A nanobody against a HicA-family toxin: mutations across its three binding loops

The target is a bacterial addiction module toxin of the HicA family, with this sequence: MASRGLVFIEVRSFRGNHRLYLKETGDCIATFVNPREAFRTAVVVDRAMHWVWKKRRKEKPDGAASTSTGS
The binder is a nanobody, numbered here sequentially along its chain, and it started as: QVQLVESGGGLVQAGGSLRLSCAASRRTDGLLYMAWFRQAPGKEREFVAKIFLLLSTTTYGDSVKGRFTISRDKGKNTVYLQMDSLKPEDTAVYYCAASSDPFARGSEEDYDYWGQGTQVTVSS

Predicted structure:
């Protein structure tokens, strides 16, 4: 199943295993044996991550990078 | 607007077990990760474990893998750290952290919200 339209998630399939990866970090966040479940989950998770990311940018506009809540 | 409150710290003998809890006050639907960090005196804050909230996928620092388990309460805004086979080297202030950053890793700069910390002391 193609993950071309996803922003944060890539689905990779190997010999009956369908794994969800975070594109930027390469971290595997889930493994499925059912390809339809893998794709459906990837879409739902990608949309949720996108919604959180948009909300994050609204709450942390440009110029807030100097906050020291972490290093 | 998220407040994190840790509990469960204390004094324990080497080889013992301890469970830390972290309660988030509200609005975890805007969060993607919760994590545990620790800081021993004179050392930098060290990544311990994280959980990807959407799928409950866990990741551990090398020094605790196999001994510590991060988990979450189903339907609640609470995350736990079960610490088994404790060593004196695990002595530190343990911090709960949370992030809305899709790319949060093991760096403290990736985390937006922090608790005040709970002391864990492992005696030999």
């Amino acid at each position: 199943m193609a993950s071309r339209g996803l922003v944060f998630i890539e689905v990779r399939s190997f010999r009956g295993n369908h794994r969800l990866y975070l594109k930027e970090t390469g971290d595997c966040i889930a493994t499925f044996v059912n390809p339809r479940e893998a794709f459906r989950t990837a879409v739902v998770v990608d949309r949720a991550m996108h919604w959180v990311w948009k909300k994050r940018r609204k709450e942390k506009p440009d110029g807030a990078a100097s906050t020291s809540t972490g290093s | 607007q998220v407040q994190l409150v840790e509990s469960g710290g204390g004094l324990v003998q080497a080889g013992g077990s301890l469970r830390l809890s972290c309660a988030a006050s509200r609005r975890t639907d805007g969060l993607l990760y919760m994590a545990w960090f620790r800081q021993a005196p004179g050392k930098e804050r060290e990544f311990v474990a994280k959980i990807f909230l959407l799928l409950s996928t866990t990741t551990y620092g090398d020094s605790v893998k196999g001994r510590f388990t991060i988990s979450r309460d189903k339907g609640k805004n609470t995350v736990y750290l079960q610490m088994d086979s404790l060593k004196p080297e695990d002595t530190a202030v343990y911090y709960c952290a949370a992030s809305s950053d899709p790319f949060a890793r093991g760096s403290e700069e990736d985390y937006d919200y922090w608790g005040q910390g709970t002391q864990v002391t492992v005696s030999s």
Structures and outcomes alike are computed, not measured: the effect of each sequence change was inferred from how a structure prediction model scored the interface.

The first mutant changed tyrosine 33 to isoleucine, in the binder's CDR1. It was a far poorer predicted binder than the starting design, which stayed the current lead. Tyr33 had only grazed the target's Leu22, a strand residue, and with Ile33 the model no longer settled on a dependable placement, so there are no new contacts to interpret. Isoleucine lacks the tyrosine's aromatic ring and hydroxyl, but so slight an original contact doesn't explain so large a loss.

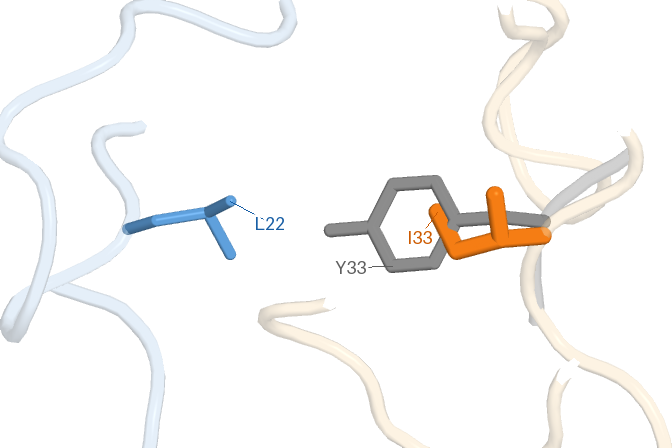
Close-up of tyrosine 33 to isoleucine, with the old side chain in gray, the new one in orange and the target's Leu22 in blue. These views use one predicted model apiece and draw its polar contacts as dashes; a bond that most other predictions lack is treated as absent in the text.

Next came phenylalanine 103 to tyrosine, in CDR3. The modelled interface improved, and this mutant became the current lead. Phe103 had rested against the target's Phe8 and Glu24, both in loops. Tyr103 kept those two neighbors and added Leu22 and Thr25. Tyrosine keeps the aromatic ring and adds a polar hydroxyl, which probably suits a patch that mixes greasy and polar residues. The gain came even though the salt bridge between the binder's Lys50 and the target's Asp27 was missing from this model.

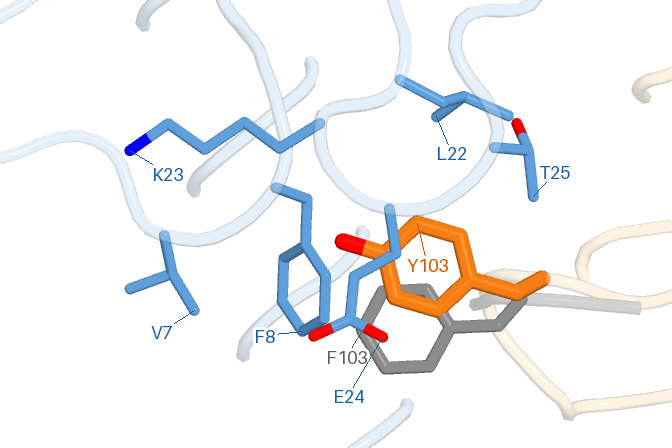
Close-up of phenylalanine 103 to tyrosine, with target residues Val7, Phe8, Leu22, Lys23, Glu24 and Thr25.

In the following mutant, glycine 106 became tyrosine, again in CDR3. It was a better predicted binder and was carried forward as the current lead. Gly106, which has no side chain, had made no steady contact with the target. Tyr106 reached only far enough to brush the target's loop residue Asp27. The larger side chain may help by offering some surface where there was none, but the contact is slim and doesn't fully account for the improvement.

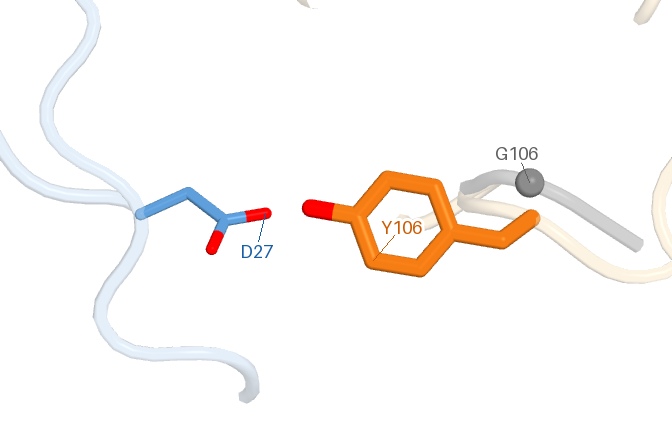
Close-up of glycine 106 to tyrosine, with the target's Asp27.

Serine 100 to aspartate, also in CDR3, was tried on that lead. The mutation was predicted to be very harmful, and the lead was kept. Ser100 had hydrogen-bonded to the target's Arg56, on a helix, and lain against it. Asp100 stayed against Arg56 and formed a salt bridge with it. On charge alone, an acid facing an arginine looks like a sensible pairing, so the contacts don't explain this large loss. It is a useful reminder that a new salt bridge in a model doesn't guarantee a better predicted interface.

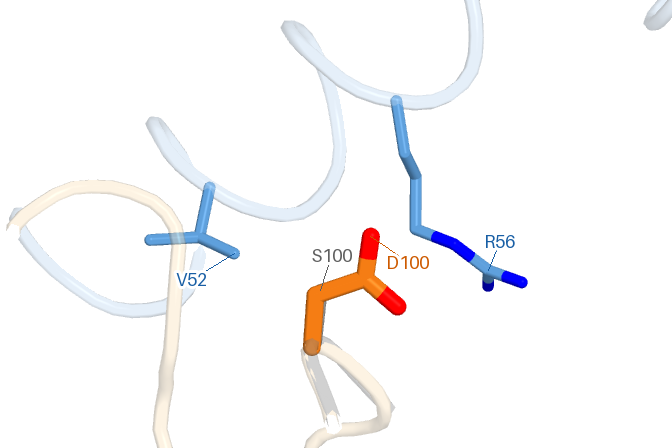
Close-up of serine 100 to aspartate, with target residues Val52 and Arg56.

The next mutation was threonine 57 to serine, in CDR2. It was predicted to destabilize the complex, and the lead didn't change. Thr57 hydrogen-bonds through its side chain to the backbone of the target's Ile29, a strand residue, and also lies against it. Ser57 retained both interactions. What serine lacks is threonine's methyl group, so the likeliest reason is a little less greasy surface beside Ile29.

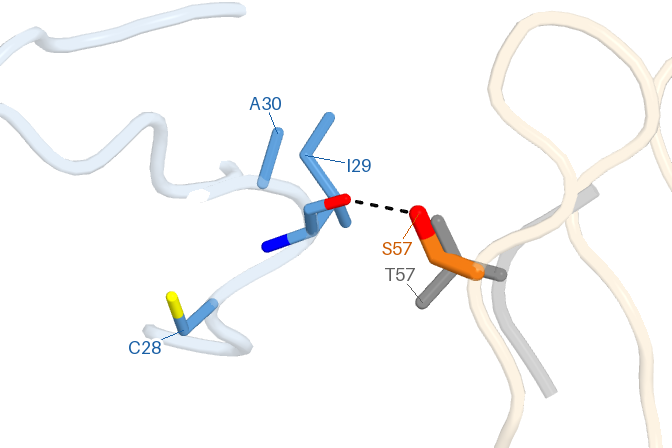
Close-up of threonine 57 to serine, with target residues Cys28, Ile29 and Ala30.

Aspartate 101 to asparagine followed, in CDR3. This mutation was predicted to be harmless, leaving the interface about as good as before, and it was not carried forward. Asp101 had only skimmed the target's Arg56, and Asn101 did the same. The swap removes a negative charge while keeping nearly the same size. Since neither side chain engaged Arg56 firmly, it is plausible that the charge mattered little here.

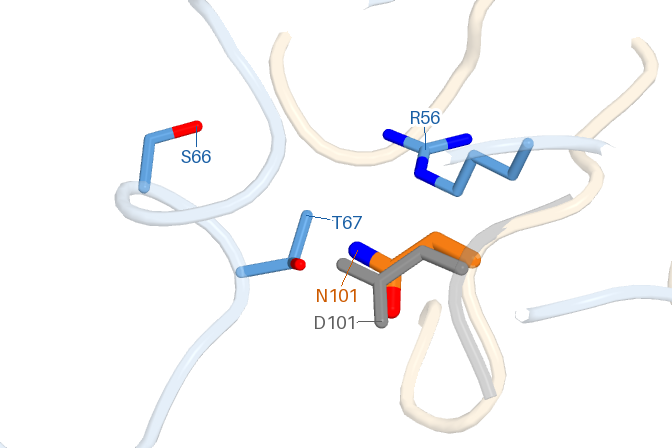
Close-up of aspartate 101 to asparagine, with target residues Arg56, Ser66 and Thr67.

Attention then moved to CDR1, with glycine 30 to leucine. The mutant was predicted to bind about as well as the lead, which stayed in place. Gly30 had lightly touched the target's helix residues Trp51 and Val52. Leu30 instead settled against Lys55, and elsewhere the binder's Arg27 gained a salt bridge with the target's Glu59. Those additions look favorable on paper, yet the prediction didn't reward them. Leucine beside a charged lysine is perhaps only a modest match.

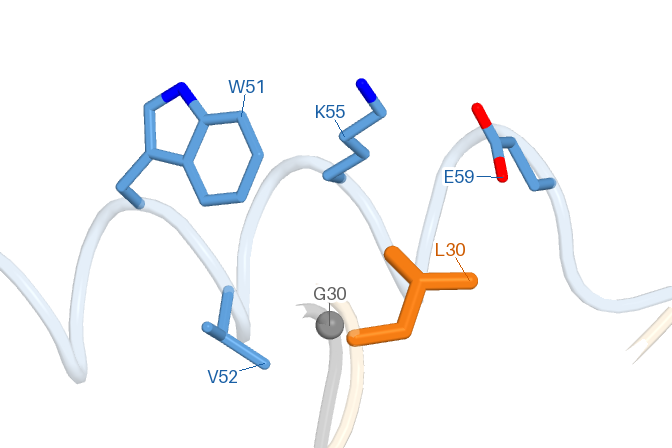
Close-up of glycine 30 to leucine, with target residues Trp51, Val52, Lys55 and Glu59.

Residue 101 was then revisited, this time as aspartate 101 to arginine. The modelled interface improved, and this mutant became the current lead. Asp101 had made only light contact with the target's Arg56, whereas Arg101 placed a second positive charge near it. Like charges repel, so the listed contacts don't explain the gain. Arginine is longer than aspartate as well as opposite in charge, and nothing here shows which difference mattered.

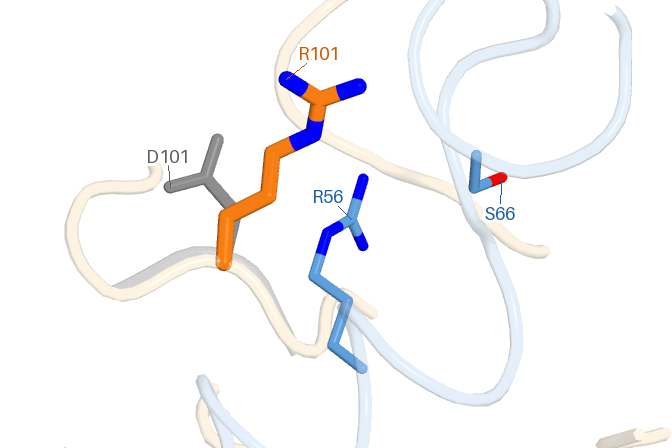
Close-up of aspartate 101 to arginine, with target residues Arg56 and Ser66.

Tyrosine 103 to leucine was the next mutation, at the CDR3 position altered earlier. It gave a far poorer predicted binder, and the lead was retained. Tyr103 had been lying against the target's Phe8, Leu22, Glu24 and Thr25. Leu103 kept the last three but lost Phe8. Leucine is greasy but has no aromatic ring, and losing the ring that faced Phe8 is a reasonable explanation for the drop.

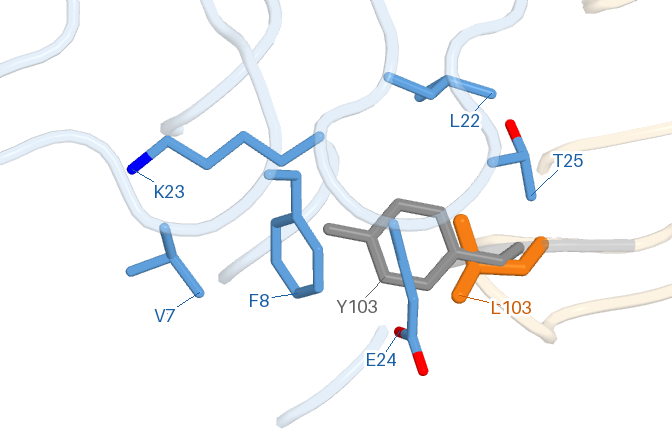
Close-up of tyrosine 103 to leucine, with target residues Val7, Phe8, Leu22, Lys23, Glu24 and Thr25.

Serine 56 to aspartate, in CDR2, came after that. It was predicted to be neutral, and the lead stood. Neither Ser56 nor Asp56 made a steady contact with the target. Although the mutation introduces a negative charge, that charge had no close partner in the model, which fits the lack of any real effect.

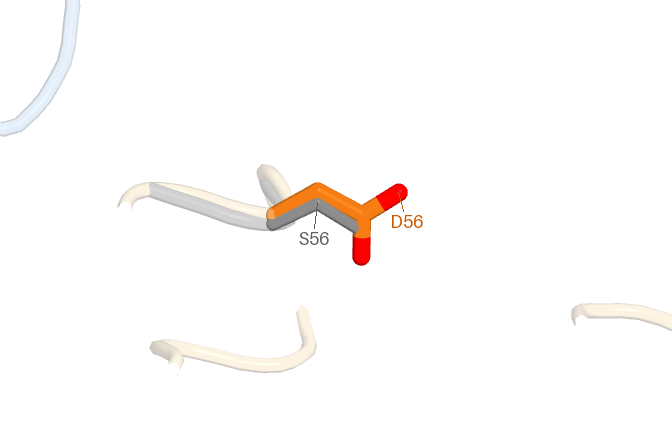
Close-up of serine 56 to aspartate, with no target residue close enough to be drawn.

In CDR1, aspartate 29 was changed to asparagine. The predicted binding was essentially unchanged, so the lead remained as it was. Asp29 had light contact with the target's Trp51, Val52 and Lys55, all on a helix, and Asn29 touched the same three just as lightly. The negative charge near Lys55 was lost without a visible penalty, which suggests that it had not been contributing much.

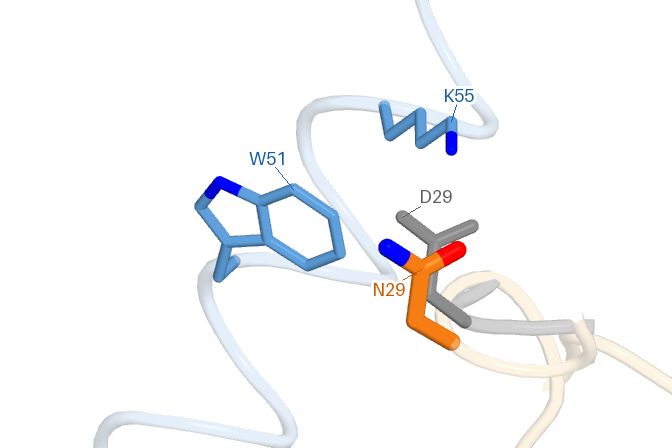
Close-up of aspartate 29 to asparagine, with target residues Trp51 and Lys55.

The same position was then tested as aspartate 29 to phenylalanine. This too was predicted to be harmless but no improvement, and the lead was kept. Phe29 swapped the light touches on Trp51, Val52 and Lys55 for firmer packing against the target's Trp51. Two aromatic side chains can pair well, but here any benefit was probably small or offset by something the contacts don't reveal.

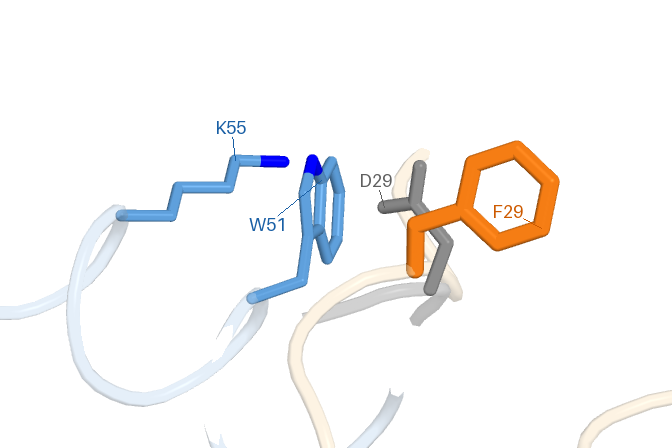
Close-up of aspartate 29 to phenylalanine, with target residues Trp51 and Lys55.

Back in CDR3, the next mutant replaced serine 100 with valine. It was a poorer predicted binder, and the lead held. Ser100 had been hydrogen-bonded to the target's Arg56. Val100 lay against Val52 and Arg56 instead, and Tyr103 gained a side-chain hydrogen bond to the backbone of Phe8. Against that, the salt bridges from the binder's Lys50 to Asp27 and from its Asp112 to Arg56 disappeared, and Arg101 no longer sat near Arg56. Valine can't form a side-chain hydrogen bond, so the likely cost was the loss of polar interactions around Arg56.

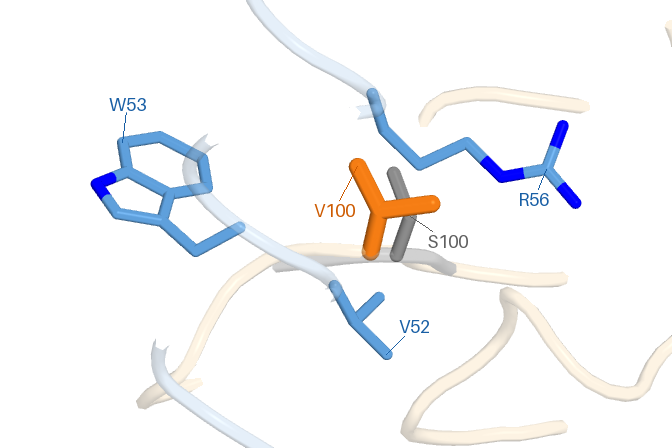
Close-up of serine 100 to valine, with target residues Val52, Trp53 and Arg56.

Proline 102 to tyrosine was tried next, also in CDR3. The modelled interface deteriorated sharply, and the lead was unchanged. Pro102 had nestled against the target's Phe8 and Trp53. Tyr102 kept Phe8, moved onto Glu24 and lost Trp53. Its neighbor Tyr103 lost Phe8 and Leu22, and the Lys50 to Asp27 salt bridge was gone. The bulkier tyrosine probably took space that Tyr103 had been using.

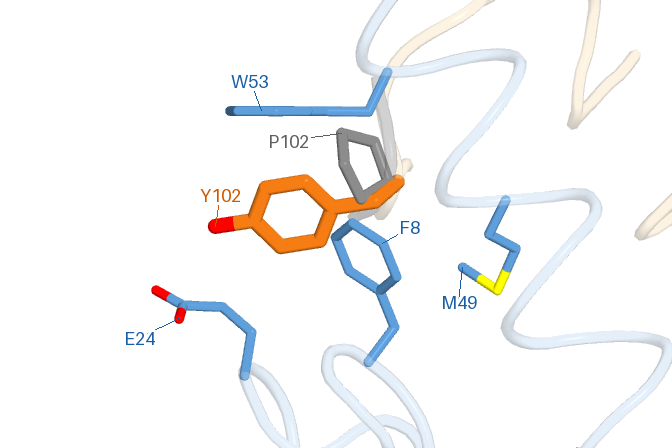
Close-up of proline 102 to tyrosine, with target residues Phe8, Glu24, Met49 and Trp53.

Glycine 30 to alanine returned to CDR1. It was predicted to have no real effect, and the lead remained. Gly30 had brushed the target's Val52, and Ala30 lightly touched Trp51, Val52 and Lys55. A single added methyl group offers little new surface, which is consistent with the flat result.

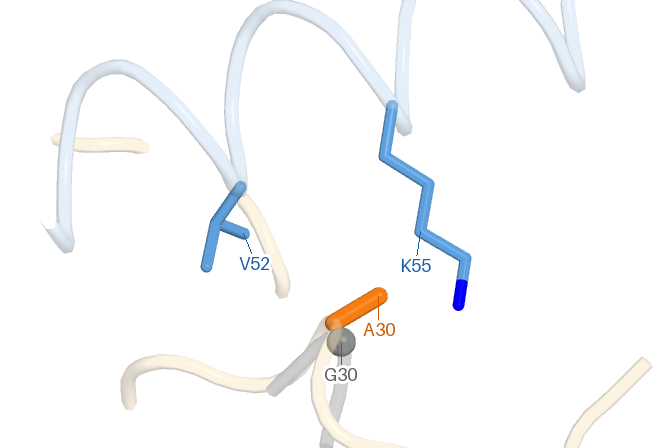
Close-up of glycine 30 to alanine, with target residues Val52 and Lys55.

Leucine 55 to phenylalanine took the work back to CDR2. The mutation was predicted to destabilize the complex badly, and the lead was not replaced. Leu55 had packed against the target's Ile29 and Val45. Phe55 left both and lay against Ala30, Phe32 and Thr41. Both side chains are greasy, so size is the likelier problem: the larger ring apparently didn't fit the place leucine had filled.

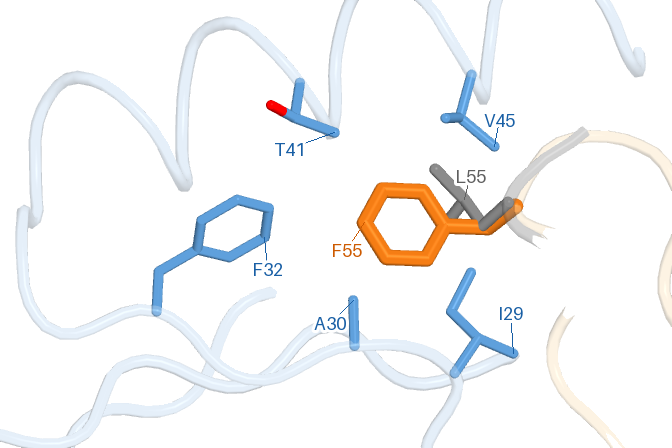
Close-up of leucine 55 to phenylalanine, with target residues Ile29, Ala30, Phe32, Thr41 and Val45.

Tyrosine 103 to threonine was tested on the same lead. It was a poorer predicted binder, and the lead stayed. Thr103 still rested against the target's Glu24 and Thr25 but lost Phe8 and Leu22. Threonine is small and has no ring, so it probably can't cover the greasy part of this patch. As with leucine, contact with Phe8 was lost, although leucine fared worse while keeping more neighbors, which the contacts don't explain.

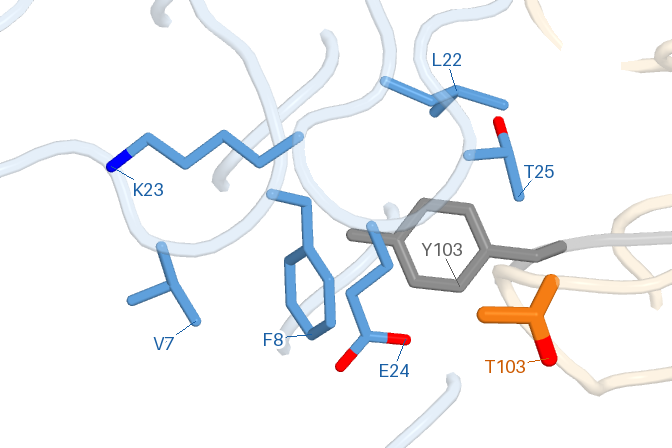
Close-up of tyrosine 103 to threonine, with target residues Val7, Phe8, Leu22, Lys23, Glu24 and Thr25.

The best design overall was therefore the lead carrying phenylalanine 103 to tyrosine, glycine 106 to tyrosine and aspartate 101 to arginine. It is a far better predicted binder than the starting design, and its sequence is: QVQLVESGGGLVQAGGSLRLSCAASRRTDGLLYMAWFRQAPGKEREFVAKIFLLLSTTTYGDSVKGRFTISRDKGKNTVYLQMDSLKPEDTAVYYCAASSRPYARYSEEDYDYWGQGTQVTVSS

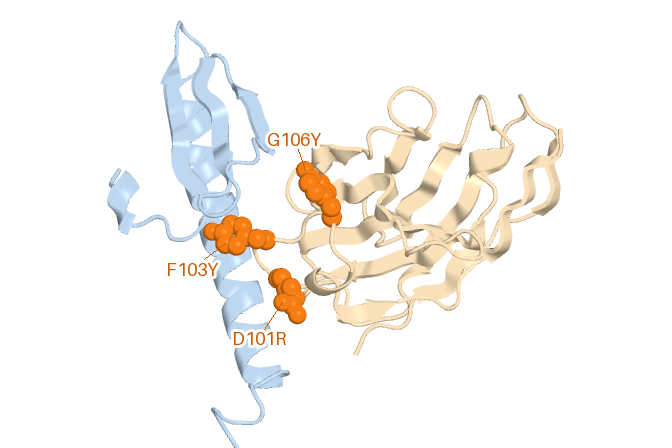
The whole final complex, with the target in pale blue, the binder in pale orange and the side chains that differ from the start as orange spheres.

For this target, the predictions favor a binder that covers a greasy surface and meets the charged residues around it. At CDR3 position 103 they favor an aromatic side chain that reaches Phe8, with tyrosine ahead of phenylalanine, and both leucine and threonine are best avoided. Next to it, proline 102 is preferred over a bulky tyrosine. In CDR2, leucine 55 suits the spot beside Ile29 and Val45 better than phenylalanine, and threonine 57 is preferred over serine against Ile29. At position 100, facing Arg56, serine is favored over both aspartate and valine, so neither added charge nor added grease helped there. Tyrosine 33 is also best kept, at least over isoleucine.

Arginine at 101 and tyrosine at 106 are favored as well, though their contacts give little reason why. Positions 29, 30 and 56 tolerated every change tried, so they are poor places to look for large gains. In the final model, Leu32, Phe52 and Leu54 also cover greasy target residues, while Lys50 and Arg105 pair with Asp27, Arg27 with Glu59 and Asp112 with Arg56. None of these seven was mutated, so their importance is a reasonable expectation that remains untested even in prediction.